# Fitting a nanobody to the loops of a bacterial macro domain

The site on this macro domain-containing protein from Pseudomonadota consists mostly of loops, where aromatic and methionine side chains lie among glycines and a few charged residues. A binder must cover the nonpolar groups without leaving the neighbouring backbone short of hydrogen-bond partners.

Target sequence: MSTPEIIFVFGSNVNGFHAGGAARYALDHYGAIWGAGYGLQGNAYAIPTMDHEMQTLSVDAIADHVAEFISFARERQQMSFLVTAIGCGIAGHDPADIGPLFAGVPENVFLSGKLTAALR

Starting nanobody (VHH): QVQLVETGGGLVQAGGSLRLSCAASGNISSIDTMGWFRQAPGKQRELVAAINNDGRIKYADSVKGRFTISRDNTKGSVYLQMNSLKPEDTAVYYCAALVEVGPDQYRMYWGRGTQVTVSS

The two are predicted to dock like this:
Amino acid sequence: MSTPEIIFVFGSNVNGFHAGGAARYALDHYGAIWGAGYGLQGNAYAIPTMDHEMQTLSVDAIADHVAEFISFARERQQMSFLVTAIGCGIAGHDPADIGPLFAGVPENVFLSGKLTAALR
Amino acid sequence: QVQLVETGGGLVQAGGSLRLSCAASGNISSIDTMGWFRQAPGKQRELVAAINNDGRIKYADSVKGRFTISRDNTKGSVYLQMNSLKPEDTAVYYCAALVEVGPDQYRMYWGRGTQVTVSS
Repeated sequence: MSTPEIIFVFGSNVNGFHAGGAARYALDHYGAIWGAGYGLQGNAYAIPTMDHEMQTLSVDAIADHVAEFISFARERQQMSFLVTAIGCGIAGHDPADIGPLFAGVPENVFLSGKLTAALR
Repeated sequence: QVQLVETGGGLVQAGGSLRLSCAASGNISSIDTMGWFRQAPGKQRELVAAINNDGRIKYADSVKGRFTISRDNTKGSVYLQMNSLKPEDTAVYYCAALVEVGPDQYRMYWGRGTQVTVSS
């Protein structure tokens, strides 16, 4: 645990096959753990957006994982969470569908511009 | 496009061993991850073991210490050595490959499966 408490929050598949996009970036640069599909790992946090067959999870399934993330983040105010546009890259959801899932996040959660724009 | 062919399944007594092989053909240079999933009757398909092109490996908890995955990157082949087999390991075993099909786009390809039956 180092002094920069910045946590990179990325969309994953439930298998943790961090092959491309934000997931590969987290693997290469933030200590994400290959084979870990959810939760805190190194200086990264995985929110599942794709299932074990690389099919996109429904917005409702993603919402459950986002709620778990928000609860996790609320309990850890010493950490700062930088949230990518999860579910909007490889998973293919519209930011307008994903952004509302992050309404009311605590002050230590910083949303990407794509998600912030979609909240309105 | 990638085709996957499994061999090595069969009937074995509990405590025995089997070695599964899977050969990929087609665009094998675009394969990121190869692995094995299994599906028992009435159950969902589950990950058994996977290995990516960097050599990172994941096992399901139920098989750790008993199964070993390995990969020949030059041949596009993946292998599963299954030791100390239990009746609970009875399933159709599917080879899977995670393939980059476009810029930052990934698709899972599946073999047709090979039956493994472990008698008590």

All structures and binding outcomes here are computational estimates, and none has been measured. Numbering is sequential along each chain, with no antibody scheme applied.

Initially, binder T33, L47, A50, L98 and M108 gather around target F17, while binder T33, A50, N52 and R56 meet target W34. Each step is compared with the working design, the best so far, which begins as the starting nanobody.

## 1. A50G/I51T/D54Y/L98F

A50G/I51T/D54Y/L98F is predicted to be harmful, and no reliable binding arrangement emerges. The binder gives up a methyl group against target F17 and W34 and the charge that pairs with target R24, while adding bulk beside target F17 and M54. These effects cannot be separated.

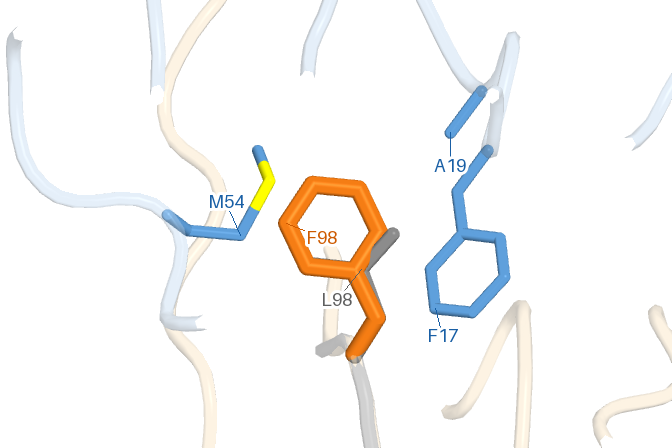
L98F is overlaid on the earlier pose near target F17, A19 and M54, with the old side chain gray, the new one orange and target residues blue. In every panel, a dashed line is a polar contact in that particular model; some don't hold up in repeat predictions, and the text doesn't count them.

## 2. I57L

I57L is expected to hurt greatly. This CDR2 isoleucine only grazes target W34, yet its isomer leaves the binder's placement uncertain. The contacts do not explain so large an effect.

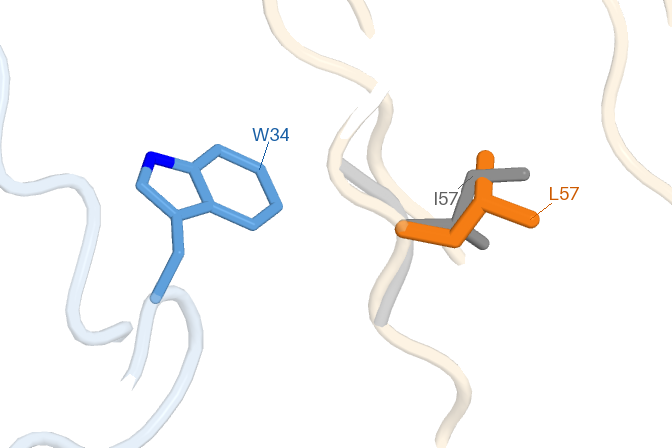
I57L is overlaid on the earlier pose beside target W34.

## 3. A50N/R56N

With A50N/R56N, the nanobody is predicted to bind more weakly. Both CDR2 positions leave the patch around target W34 as the binder docks differently, with its N50 against target F110 and its N56 against target T116. Two short amides may suit the original nonpolar patch poorly.

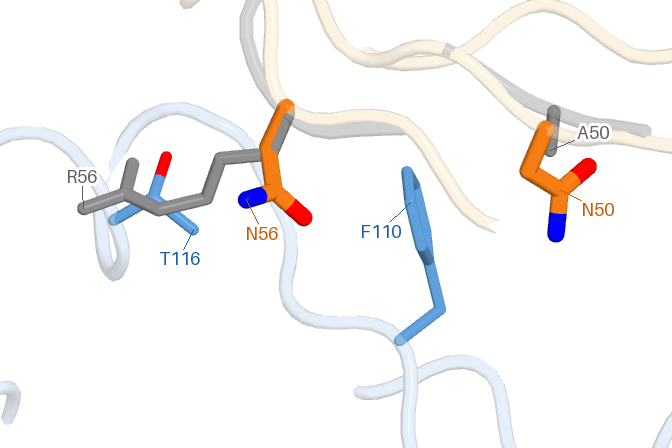
R56N and A50N appear with target F110 and T116, the old binder overlaid on the new pose.

## 4. K58D

K58D is predicted to be very harmful. Binder K58 in CDR2 lies against target G35 and hydrogen-bonds to its backbone. Aspartate is shorter and cannot donate that bond, which may be why the variant finds no convincing fit.

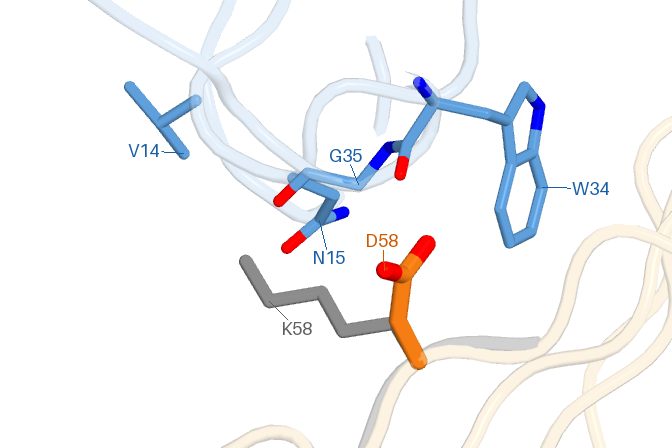
K58D is overlaid on the earlier pose near target V14, N15, W34 and G35.

## 5. N52I

The N52I variant is predicted to bind much more weakly. The original CDR2 asparagine rests on target W34, whereas the variant cannot be placed reliably. Branching or lost polarity may be responsible: an aromatic neighbour does not guarantee that a greasier residue fits.

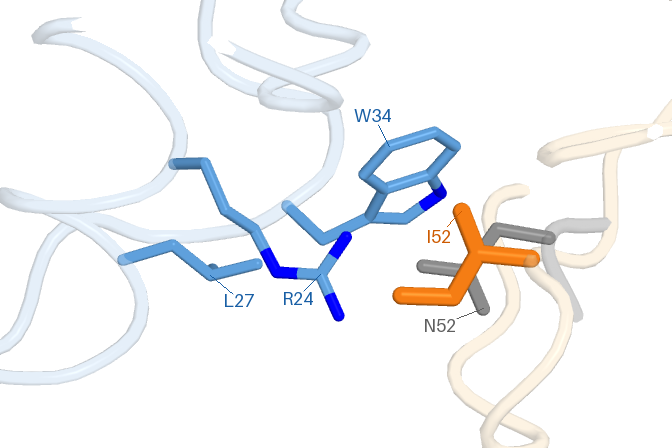
N52I is shown with target R24, L27 and W34.

## 6. T33I/D54W/K58T/D104R

T33I/D54W/K58T/D104R is expected to hurt badly. Spanning all three CDRs, it alters packing partners of target F17 and W34 and polar partners of target R24, G35 and G21. The resulting complex is too uncertain to single out a cause.

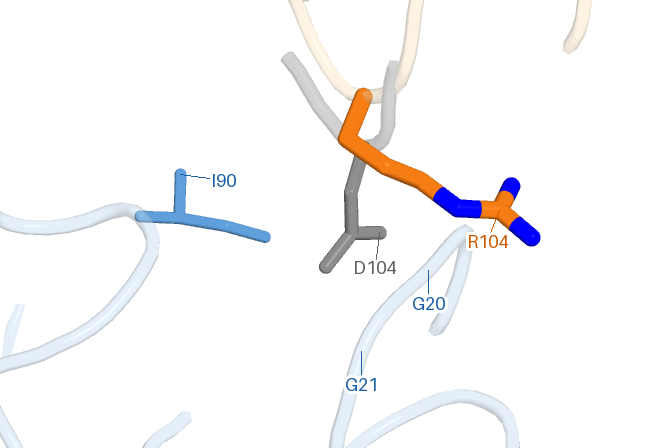
D104R is overlaid on the earlier pose near target G20, G21 and I90.

## 7. I51W

I51W is predicted to be strongly harmful. Binder I51 has only marginal contact with target W34, and the variant has no dependable placement. A bulky indole might distort CDR2, though the contacts cannot establish this.

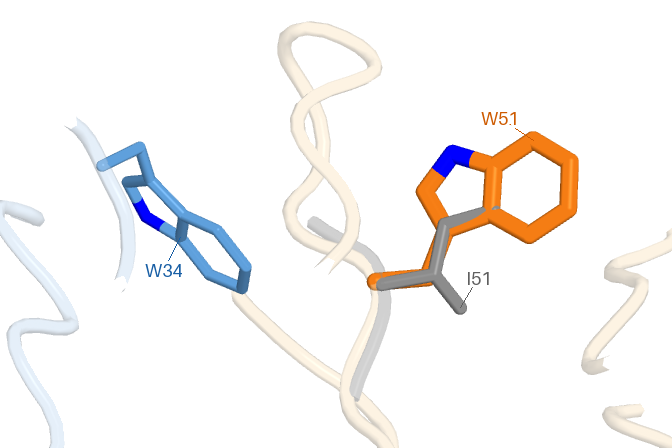
I51W is overlaid on the earlier pose beside target W34.

## 8. N52G/N53Q

For N52G/N53Q, much weaker binding is predicted. Glycine removes the side chain resting on target W34, while binder N53 only brushes target R24. The first change is the likelier cause, but it is not isolated and the new geometry is uncertain.

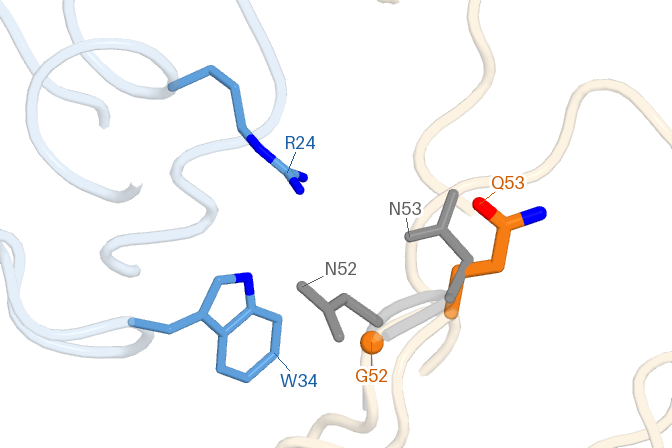
N52G and N53Q are shown with target R24 and W34.

## 9. T33E/N53Y/I57N/K58I

T33E/N53Y/I57N/K58I is expected to hurt severely, and yields no credible complex. It puts a charge where binder T33 meets target F17 and W34, and removes the amine that bonds to target G35. Either could be costly, as could the two more peripheral changes.

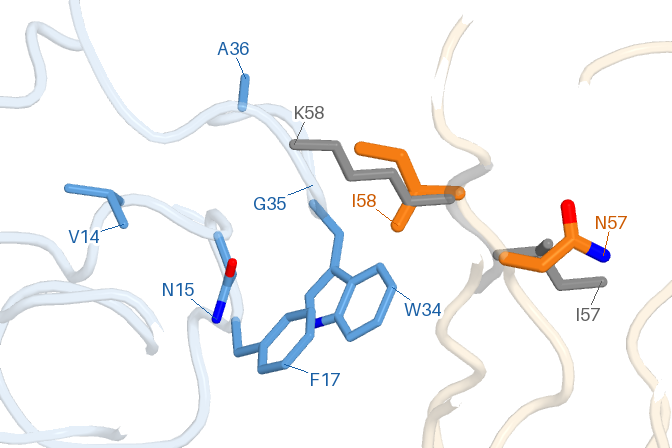
K58I and I57N are overlaid on the earlier pose near target V14, N15, F17, W34, G35 and A36.

## 10. A50L/N52R/L98S/Y106T

A50L/N52R/L98S/Y106T is predicted to be very harmful. Two CDR2 side chains grow beside target W34, while two in CDR3 shrink where they cover target F17, M54, A19 and G20. Crowding and lost packing may together explain the uncertain docking.

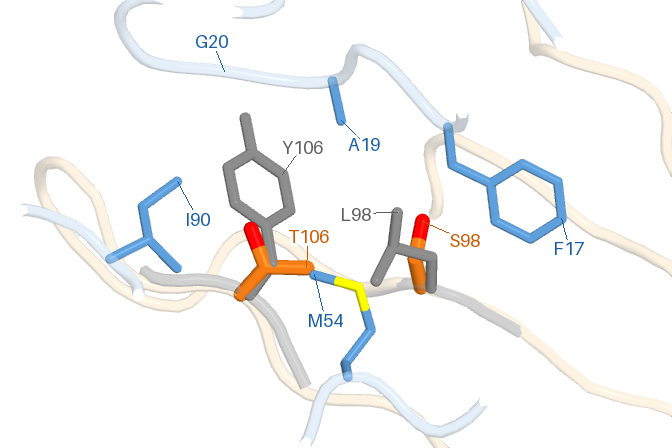
Y106T and L98S are overlaid on the earlier pose near target F17, A19, G20, M54 and I90.

## 11. K58M

K58M is expected to hurt. The hydrogen bond to target G35 disappears, and the binder relocates, setting the methionine against target F110. Since methionine keeps much of lysine's length, the amine probably matters.

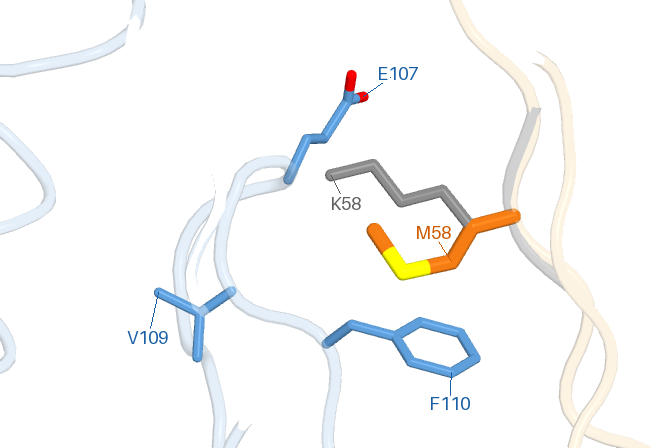
K58M appears with target E107, V109 and F110, the old binder overlaid on the new pose.

## 12. N52D/D104N

N52D/D104N is predicted to be helpful and becomes the working design. Binder D52 still rests on target W34, while N104 in CDR3 keeps the hydrogen bond to the backbone of target G21 and adds contact with target I90. Both changes alter charge while preserving shape, and neither can be credited alone.

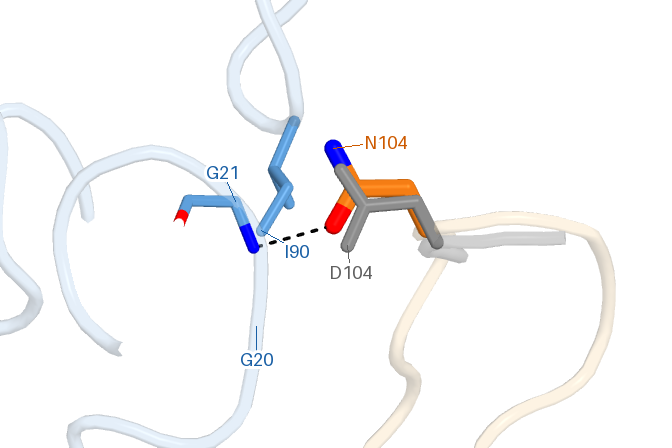
D104N is shown with target G20, G21 and I90.

## 13. P103Y

P103Y is predicted to be harmless but offers no gain, so it is not kept. Neither residue at this CDR3 position touches the target steadily. Elsewhere, binder D54 and R56 lose their respective attraction and repulsion with target R24, and binder N104 leaves target I90, with little net effect.

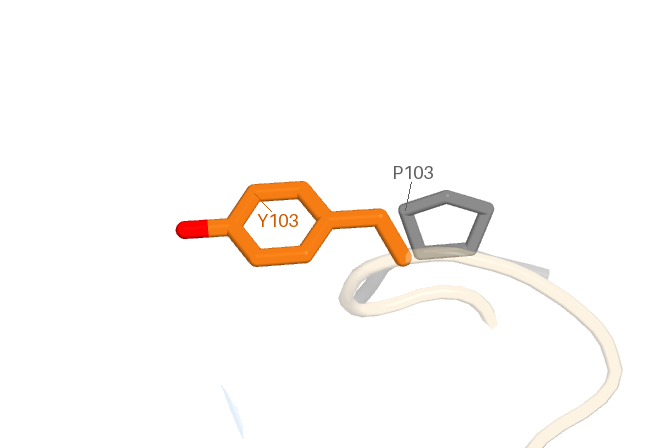
P103Y is shown with no target residue near enough to draw.

## 14. R56Y/L98F

The R56Y/L98F variant is predicted to bind far more weakly. It removes a like charge near target R24, but replaces flexible side chains against target W34, F17 and M54 with rigid rings. Without a trustworthy pose, either change could be responsible.

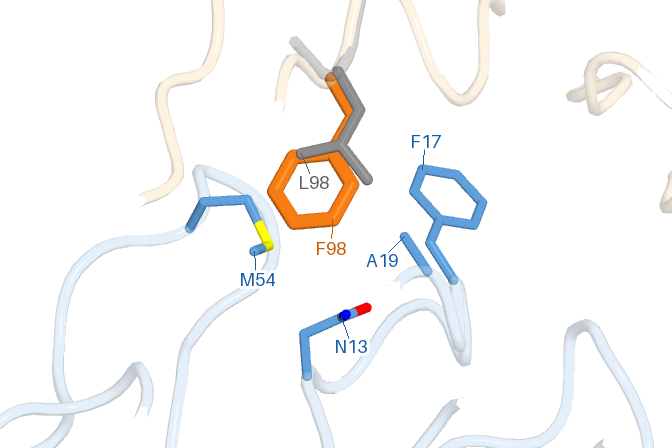
L98F is overlaid on the earlier pose near target N13, F17, A19 and M54.

## 15. L98Y

L98Y is expected to help and is carried forward. Tyrosine retains contact with target F17 and M54 and also reaches target A19. Binder framework R45 gains a backbone hydrogen bond to target H52, plus packing and a salt bridge with target E53. These gains apparently outweigh losing binder D54's salt bridge to target R24 and binder K58's contact with target W34, and binder R56's repulsion with that arginine also disappears. A ring evidently fits here, so bulk alone is an unlikely explanation for the L98F variants.

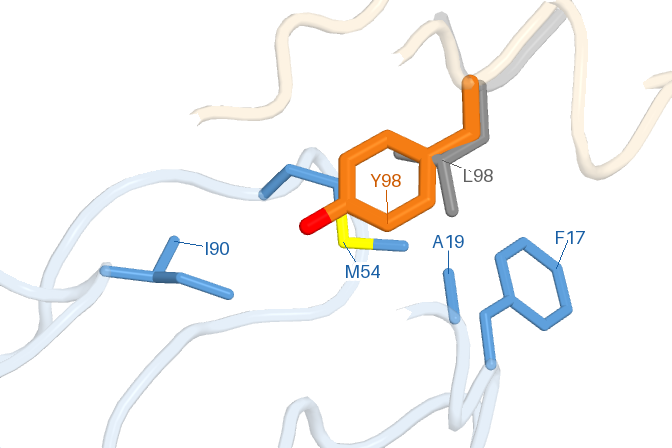
L98Y is shown with target F17, A19, M54 and I90.

## 16. D32T/T33V/I51T/Y106F

With D32T/T33V/I51T/Y106F, the nanobody is predicted to bind more tightly, and all four changes are kept. Binder V33 offers target F17 and W34 a methyl in place of a hydroxyl. Binder F106 still covers target A19, G20 and I90, without tyrosine's hydrogen bond to the A19 backbone. Binder T32 largely withdraws from target A19, and T51 remains peripheral.

Elsewhere, binder F37 gains target H52, binder L47 leaves target F17, and binder R56 again approaches target R24. Burying fewer polar groups may explain the benefit, but no change is isolated.

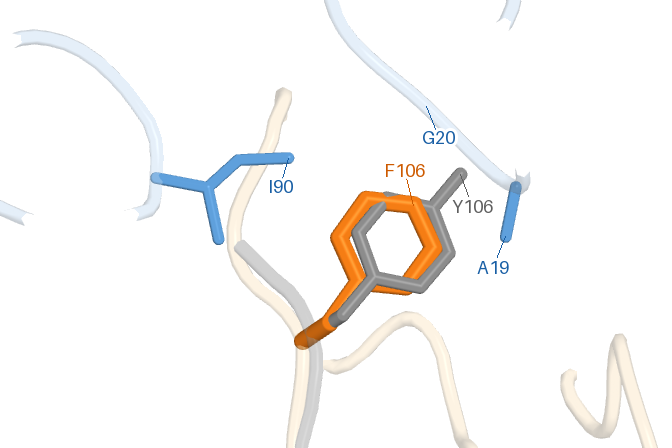
Y106F is shown with target A19, G20 and I90.

## 17. T51R/D52T/I57L/Y98G

T51R/D52T/I57L/Y98G is predicted to be very harmful, leaving the docking unresolved. It replaces binder D52, now hydrogen-bonded to target W34, and deletes the ring covering target A19 and M54. It also includes I57L, very unfavorable alone in step 2, so several causes are plausible.

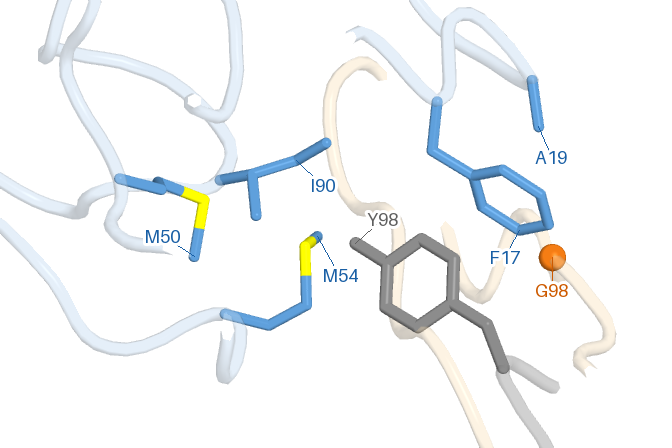
Y98G is shown with target F17, A19, M50, M54 and I90.

## What the target favors

The best design comes from step 16. It carries D32T/T33V/I51T/N52D/L98Y/D104N/Y106F and is predicted to bind much more tightly than the start, through a confidently modelled interface.

Final sequence: QVQLVETGGGLVQAGGSLRLSCAASGNISSITVMGWFRQAPGKQRELVAATDNDGRIKYADSVKGRFTISRDNTKGSVYLQMNSLKPEDTAVYYCAAYVEVGPNQFRMYWGRGTQVTVSS

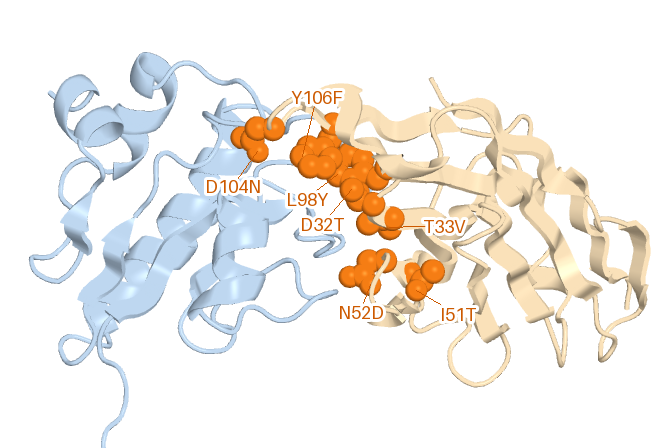
The final complex shows the target in pale blue and the binder in pale orange, with side chains that differ from the start as orange spheres.

The predictions favor compact nonpolar groups around the target's aromatics: binder V33 meets target F17 and W34, and binder A50 meets target F17. Larger CDR3 side chains suit the neighbouring surface, with binder Y98 and M108 on target M54 and binder F106 across target A19, G20 and I90.

The favored polar contacts come from a short acceptor, binder D52, at target W34; binder K58 at the backbone of target N15 and G35; and binder N104 at that of target G21. Binder framework F37, R45 and W110 extend the interface over target H52 and E53, whereas the salt bridge to target R24 appears dispensable.

The clearest binder changes to avoid, each predicted to hurt alone, are K58D, K58M, N52I, I51W and I57L. The last two suggest that even CDR2 residues with little target contact need care.